Side-chain preferences of a minibinder against a DUF960 protein

The target was a DUF960 domain-containing protein from Clostridiaceae, with the sequence: MDRKMFSGNRYMTKGIQTFLRPDLQILLWDLIDGLDVEKDYLQVFKLEMKEEDLKLTHQQENPDYSVSYTVKVDHPSIHQEEKIFVIDDGDYATMMFASEY

The starting design was an 84-residue minibinder: NPKPEVDEDFWTGEEKRIFNAMPEEAKEIFLNHVANAMDPKKKTIEVEPLAELLSLVREHMGPAAETARRLYMVIVPRVVAANQ

This is the structural model for those sequences.
Amino acid sequence: MDRKMFSGNRYMTKGIQTFLRPDLQILLWDLIDGLDVEKDYLQVFKLEMKEEDLKLTHQQENPDYSVSYTVKVDHPSIHQEEKIFVIDDGDYATMMFASEY
Amino acid sequence: NPKPEVDEDFWTGEEKRIFNAMPEEAKEIFLNHVANAMDPKKKTIEVEPLAELLSLVREHMGPAAETARRLYMVIVPRVVAANQ
Repeated sequence: MDRKMFSGNRYMTKGIQTFLRPDLQILLWDLIDGLDVEKDYLQVFKLEMKEEDLKLTHQQENPDYSVSYTVKVDHPSIHQEEKIFVIDDGDYATMMFASEY
Repeated sequence: NPKPEVDEDFWTGEEKRIFNAMPEEAKEIFLNHVANAMDPKKKTIEVEPLAELLSLVREHMGPAAETARRLYMVIVPRVVAANQ
């Protein structure tokens, strides 16, 4: 493969800076880095609060990939649910809420 | 644009105490993140400094690292709300 996805500088929107815990932000980037399949330019994360646990689903379309995790959190991380995109634009990649796209 | 500083009226005494316990490099990154949150011209924020901040806090503060991470999660949204 001549091209590596997510190899440029990494950014977040102000929405992400404001409303997503820094440790969850880093976890999402780590999940992208840990993919054992080819990386699609669009990475999708669904976060759902389930009582005291956070359900995190990491998805991409091509190749098709979907894995869910339960993350123990010590305080509320999001209101109820959020969808987050991480998009590779070649020279850089950006994490944003889907509502900011 | 002026650099942001720890504001006597904006931060509680406990928040100042937690901040002052952080490593010096971590304090600088923290304040730069606050400054970026206040800057209306910035639309995006670099991830690498945040990763460095979390690493420094984890390595140097032991059990207190969680308290420093929680301070960031309190201060940044407060600054953004104050600038809307």

All structures and outcomes described here were computed, and none was checked by experiment.

The first round tested V80->L in helix 4 of the binder, where valine only grazed target T18. The modelled interface deteriorated, and the starting sequence remained the working design. Leucine rested against T18, and binder Y72 gained a hydrogen bond to target Q17, so the contacts did not explain the decline.

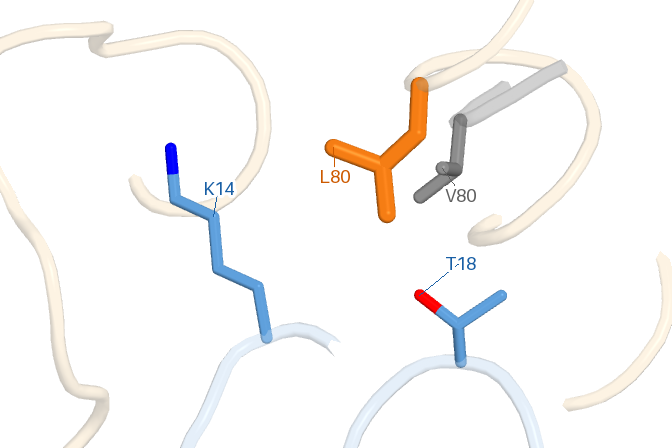
V80->L beside target K14 and T18, with the old side chain in gray, the new one in orange and target residues in blue. Each close-up shows one of several predicted models, with close polar atoms joined by dashes; the text goes by what most predictions agree on, which may be fewer bonds.

Round 2 made E46->D in the binder's strand 1, where glutamate lay against target Y11. The mutation was predicted to be severely damaging and was dropped. The variant could not be placed reliably on the target. Aspartate keeps the charge but is one methylene shorter, which suggested that a negative charge alone was insufficient here.

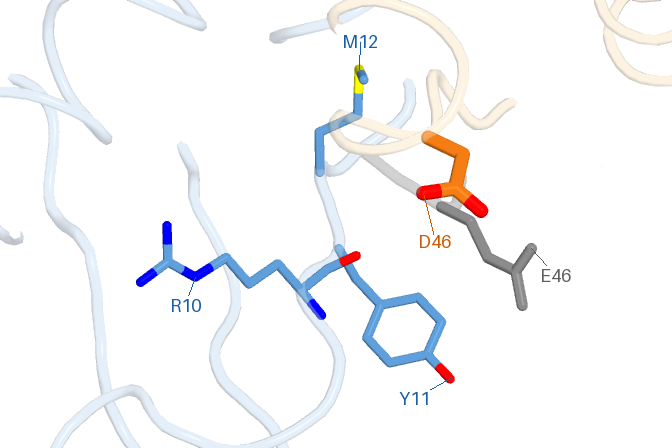
E46->D laid onto the earlier design's pose, with target R10, Y11 and M12.

In round 3, E46->V replaced the same neighbor of target Y11 with a small hydrophobic residue. This variant came out far behind in the prediction, and glutamate stayed. Again, no dependable binding arrangement emerged. Since aspartate and valine are both shorter than glutamate, the position may have needed enough reach to lie along the tyrosine ring.

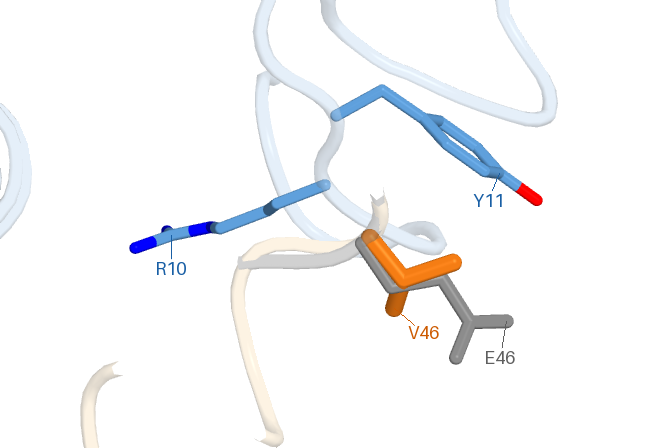
E46->V with target R10 and Y11.

Round 4 introduced L53->W in helix 3, at a leucine that had no consistent contact with the target. The modelled interface improved, and tryptophan entered the working design. It made no lasting target contact either, leaving the gain unexplained, although the large ring might have helped to settle the binder's own helices.

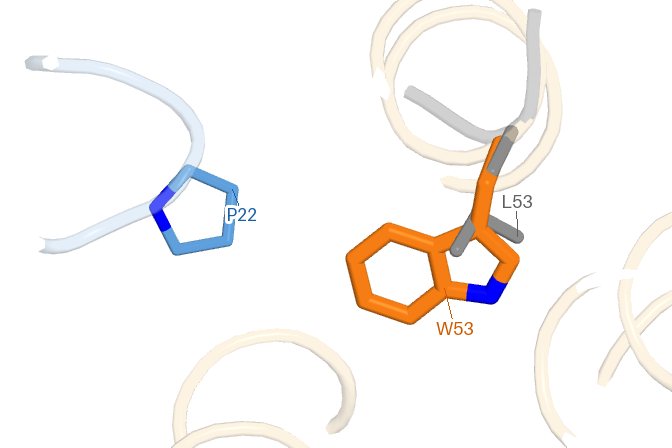
L53->W with target P22.

The mutation in round 5 was R70->K in helix 4, where arginine touched target H75 and formed a hydrogen bond with it. The exchange was predicted to be harmless but was not adopted. Lysine kept the contact without the hydrogen bond, implying that this bond contributed little.

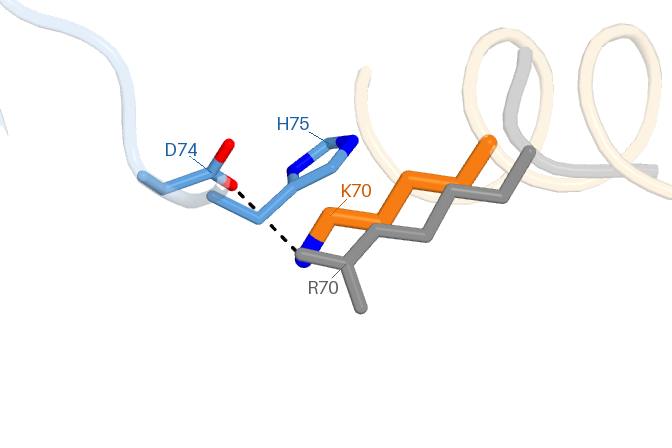
R70->K with target D74 and H75.

Round 6 tried Y72->F, removing the hydroxyl from a helix 4 tyrosine that leaned on target P22. The prediction was essentially unchanged, and tyrosine was retained. Phenylalanine still met P22, while several surrounding contacts shifted, with binder L50 trading target M12 for I26. The aromatic ring, a good partner for proline, was probably the useful part of this residue.

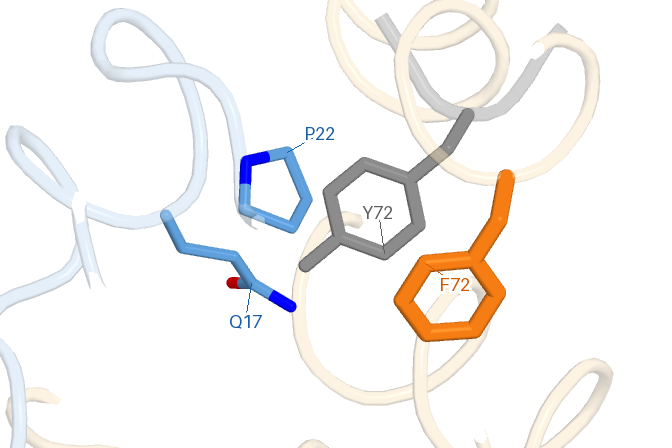
Y72->F with target Q17 and P22.

In round 7, T44->I altered a strand 1 threonine that sat against target Y11. The variant came out level with the working design and was set aside. Isoleucine preserved that contact, and binder V80 gained one with target T18. Both side chains branch at the beta carbon and suit a strand, which may explain their equivalence.

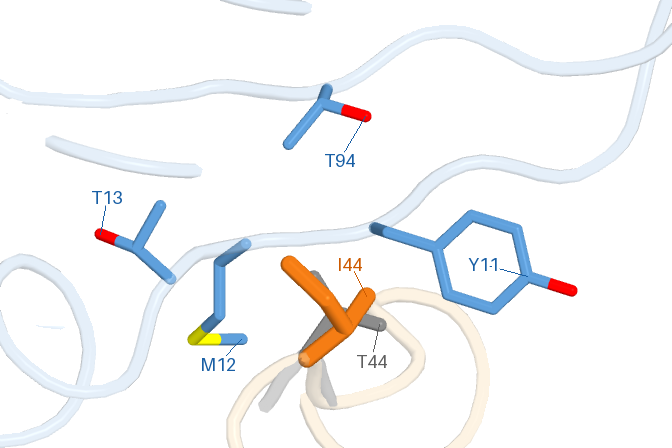
T44->I with target Y11, M12, T13 and T94.

Round 8 brought M73->Q to helix 4, where methionine lay across target F19, L20, R21 and P22. This was predicted to be advantageous, and glutamine was carried forward. It touched only R21 and P22, while binder E66 came near the similarly charged target D23. Neither change offered an evident reason for the improvement.

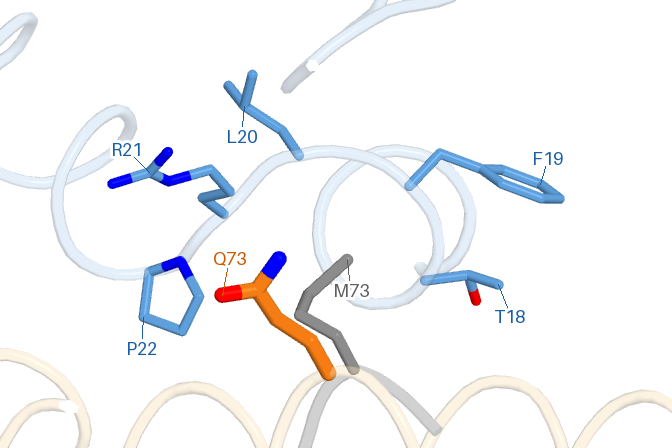
M73->Q with target T18, F19, L20, R21 and P22.

Round 9 examined R70->Y, at an arginine that now formed a salt bridge with target D74 as well as touching and hydrogen bonding to target H75. The mutation was predicted to be tolerated, without benefit, so arginine remained. Tyrosine merely brushed H75, and binder E66 no longer sat close to target D23. Either the salt bridge was worth little or reduced repulsion offset its loss.

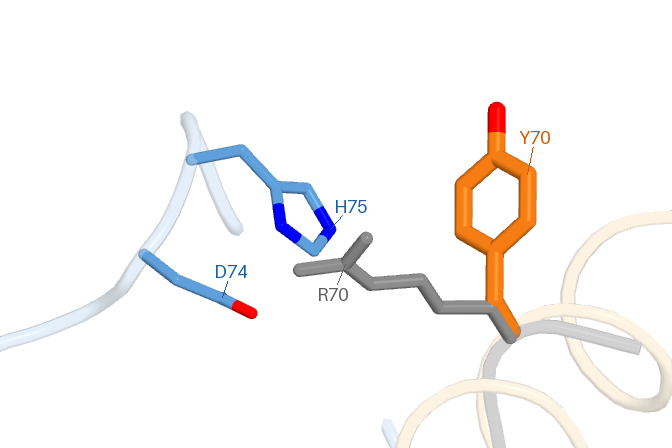
R70->Y with target D74 and H75.

Round 10 applied R69->I to helix 4. This arginine lay against target D23 and formed a salt bridge with it, but was also close to the positive charge of target R21. The variant came out ahead in the prediction and became the working design. Isoleucine kept the contact with D23, and binder E66 formed a salt bridge with R21. Binder W53 now reached target P22, binder L54 moved from P22 to D23, and binder Q73 lost touch with P22. Removing a positive charge beside R21 plausibly relieved repulsion and allowed this rearrangement.

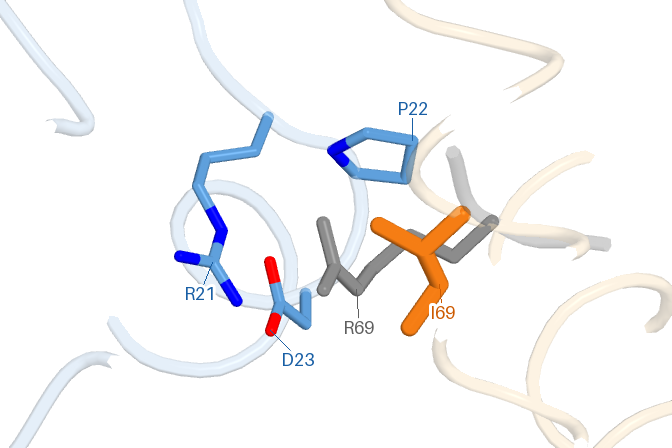
R69->I with target R21, P22 and D23.

In round 11, I45->F enlarged a strand 1 residue that shared a backbone hydrogen bond with target M12 and touched target M12, K14 and Q17. The modelled interface held steady, and isoleucine was kept. Phenylalanine preserved these interactions and added target T13, amid gains and losses elsewhere that included binder V47 leaving M12. The backbone pairing, common to both versions, probably mattered more than extra bulk.

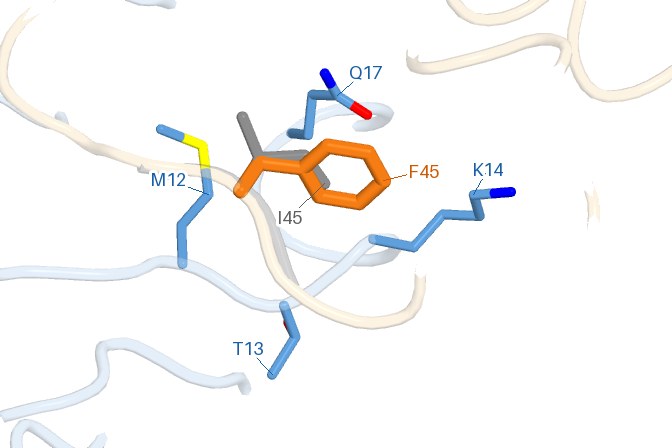
I45->F with target M12, T13, K14 and Q17.

Round 12 tested R70->H, at a stage when the arginine only rested against target H75. The prediction hardly moved, and the mutation was not retained. Histidine made the same contact, although binder V47 lost its contact with target M12. Together with lysine and tyrosine, this suggested that the position was undemanding.

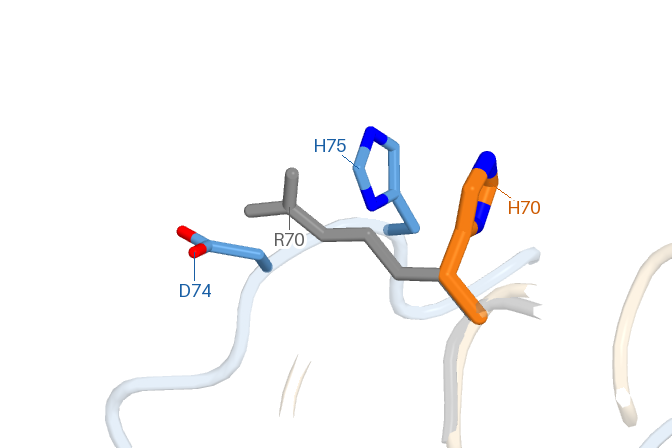
R70->H with target D74 and H75.

For round 13, R58->Q neutralized a helix 3 arginine that made only glancing contact with target D23. The change was predicted to be harmless and left the working design as it was. Glutamine had no persistent target partner. Binder H33 gained interactions with target Q17, while binder K43 lost a backbone hydrogen bond to target K14. Position 58 appeared too peripheral to matter much.

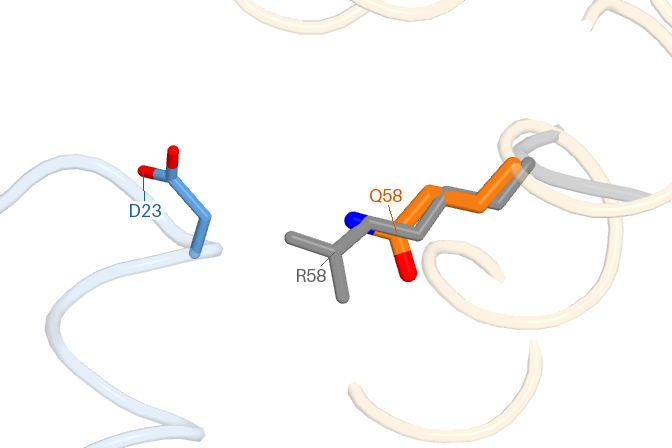
R58->Q with target D23.

Round 14 made A51->Y in helix 3, where alanine sat against target I26. The two designs came out about even in the prediction, and alanine stayed. Tyrosine kept the contact and added a hydrogen bond to target D30, while binder L50 also reached I26. A surface hydrogen bond competes with water, which may be why the addition brought no net gain.

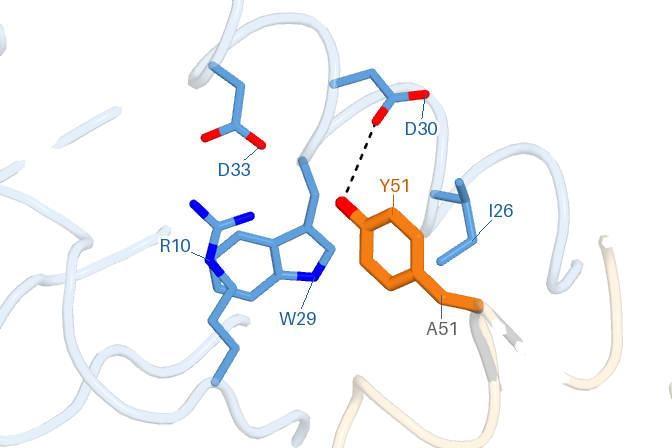
A51->Y with target R10, I26, W29, D30 and D33.

Round 15 combined two helix 4 mutations, R70->D/Q73->M. Arginine had touched target H75, while glutamine had rested on target R21 and hydrogen bonded to H75. The pair was predicted to be helpful, and both were carried forward. Aspartate formed a salt bridge with R21, and methionine spread over target F19, L20 and R21. Target Q17 also gained hydrogen bonds from binder H33 and, through its backbone, from binder Y72. Charge pairing and broader nonpolar contact were both plausible causes, which this round alone could not separate.

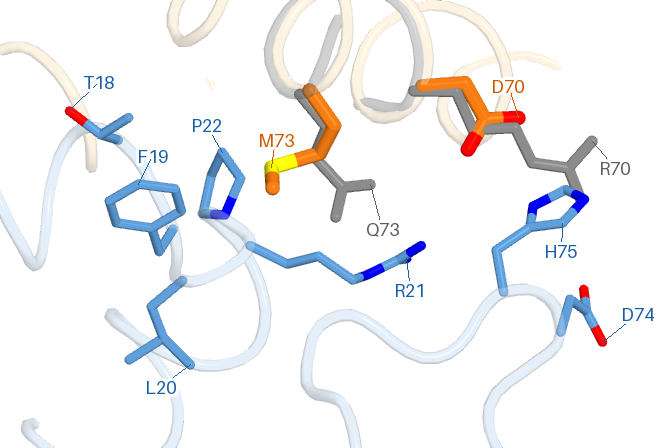
R70->D/Q73->M with target T18, F19, L20, R21, P22, D74 and H75.

In round 16, A37->S/A51->Y changed a helix 2 alanine whose backbone hydrogen bonded to target K14, along with the helix 3 alanine next to target I26. The modelled interface deteriorated, and neither mutation was kept. Serine retained the backbone bond and added a hydrogen bond to target Q17. Tyrosine lay against target Q25, I26 and W29, hydrogen bonding to Q25 and W29, while binder V80 lost target T18. The earlier tolerance of tyrosine cast some suspicion on serine, but the background and the tyrosine's contacts both differed here, so the cause remained unresolved.

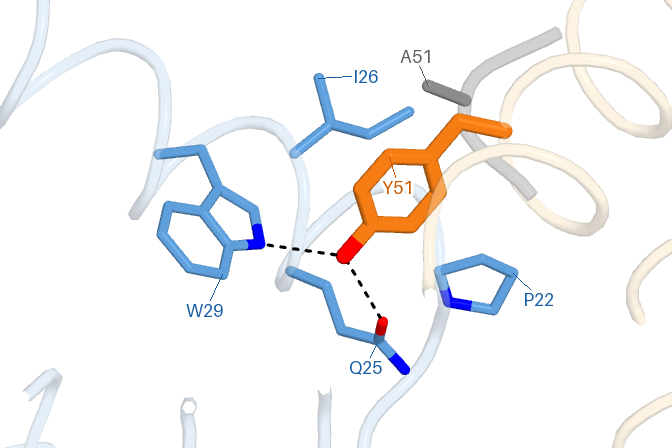
A51->Y with target P22, Q25, I26 and W29.

Round 17 introduced R58->T/D70->Q, replacing the arginine that skimmed target D23 and the aspartate paired with target R21. The combination was predicted to be tolerated, with no advantage, and was not adopted. Threonine made no regular target contact, glutamine settled against target H75, and binder V80 lost target T18. The salt bridge from position 70 therefore seemed dispensable, unless the other mutation compensated for it.

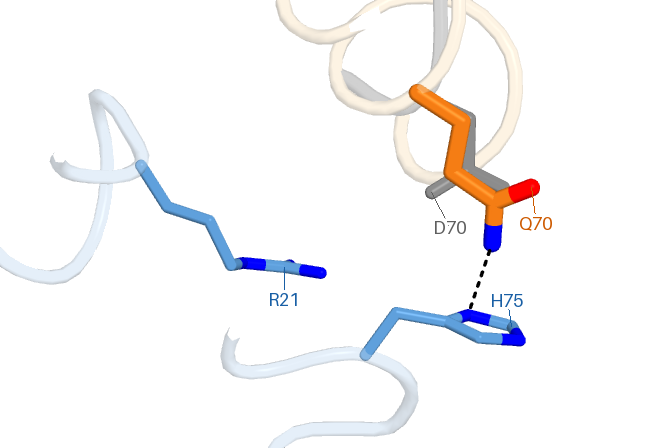
D70->Q with target R21 and H75.

Round 18 repeated M73->Q, now alongside binder I69 and D70, at a methionine covering target F19, L20 and R21. The variant came out behind in the prediction, so methionine stayed. Glutamine touched and hydrogen bonded to R21 but gave up F19 and L20, and the bonds to target Q17 gained in round 15 disappeared. Methionine was thus favored in this setting, although the same mutation had helped in round 8. The preference at position 73 apparently depended on its neighbors at 69 and 70, which had then both been arginine.

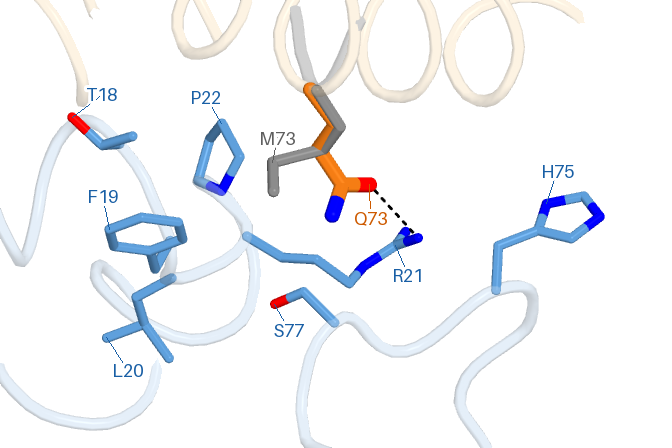
M73->Q with target T18, F19, L20, R21, P22, H75 and S77.

In round 19, W53->M replaced the helix 3 tryptophan that rested on target P22. This was predicted to be harmful, and tryptophan was retained. Methionine found no stable target contact. Binder M73 picked up P22 and binder I69 reached target R21, but binder H33 and Y72 lost hydrogen bonds to target Q17. With both leucine and methionine ranking below tryptophan, a large ring seemed useful here, perhaps for supporting the binder's shape as well as for covering the proline.

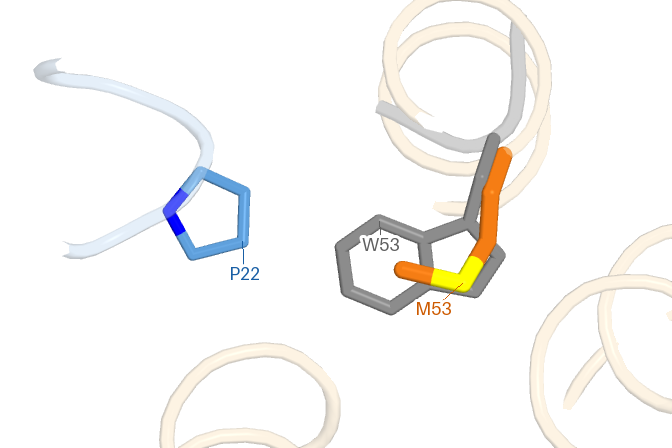
W53->M with target P22.

The best design overall was the one from round 15, which differed from the start by L53->W/R69->I/R70->D and had the original methionine at position 73. It came out far ahead of the starting design in the prediction, with a confidently modelled interface.

Its sequence was: NPKPEVDEDFWTGEEKRIFNAMPEEAKEIFLNHVANAMDPKKKTIEVEPLAEWLSLVREHMGPAAETAIDLYMVIVPRVVAANQ

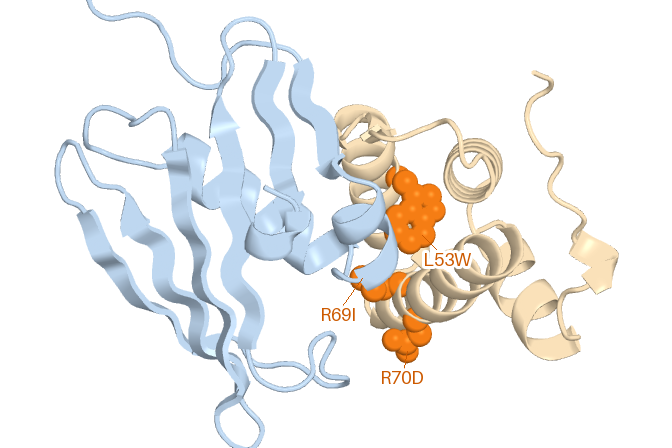
The whole final complex, with the target in pale blue, the binder in pale orange and the side chains that differ from the start as orange spheres.

Taken together, the predictions favored a binder that held two neighboring parts of this target. The first was the stretch from target R10 to K14, which paired backbone to backbone with binder K43, I45 and V47, while backbone groups of binder A37, D39 and K42 also engaged K14. The most sensitive side chain tested there was binder E46, against target Y11, where the predictions strongly favored glutamate over the shorter aspartate and valine. Its neighbors were more forgiving, with threonine or isoleucine accepted at 44 and isoleucine or phenylalanine at 45.

The second part ran from target Q17 to I26 and was met by binder H33 and helices 3 and 4. Around target P22, the predictions favored tryptophan at binder position 53 and accepted either tyrosine or phenylalanine at 72. Near target R21, they preferred uncharged isoleucine to arginine at 69 and, once binder I69 and D70 were present, methionine to glutamine at 73. Binder positions 58 and 70 accepted varied side chains. The choices to avoid, by these predictions, were a shortened residue at 46, a smaller nonaromatic one at 53, arginine at 69, leucine at 80, and serine at 37 combined with tyrosine at 51. An extra hydrogen bond or contact was not in itself a reliable sign of better predicted binding.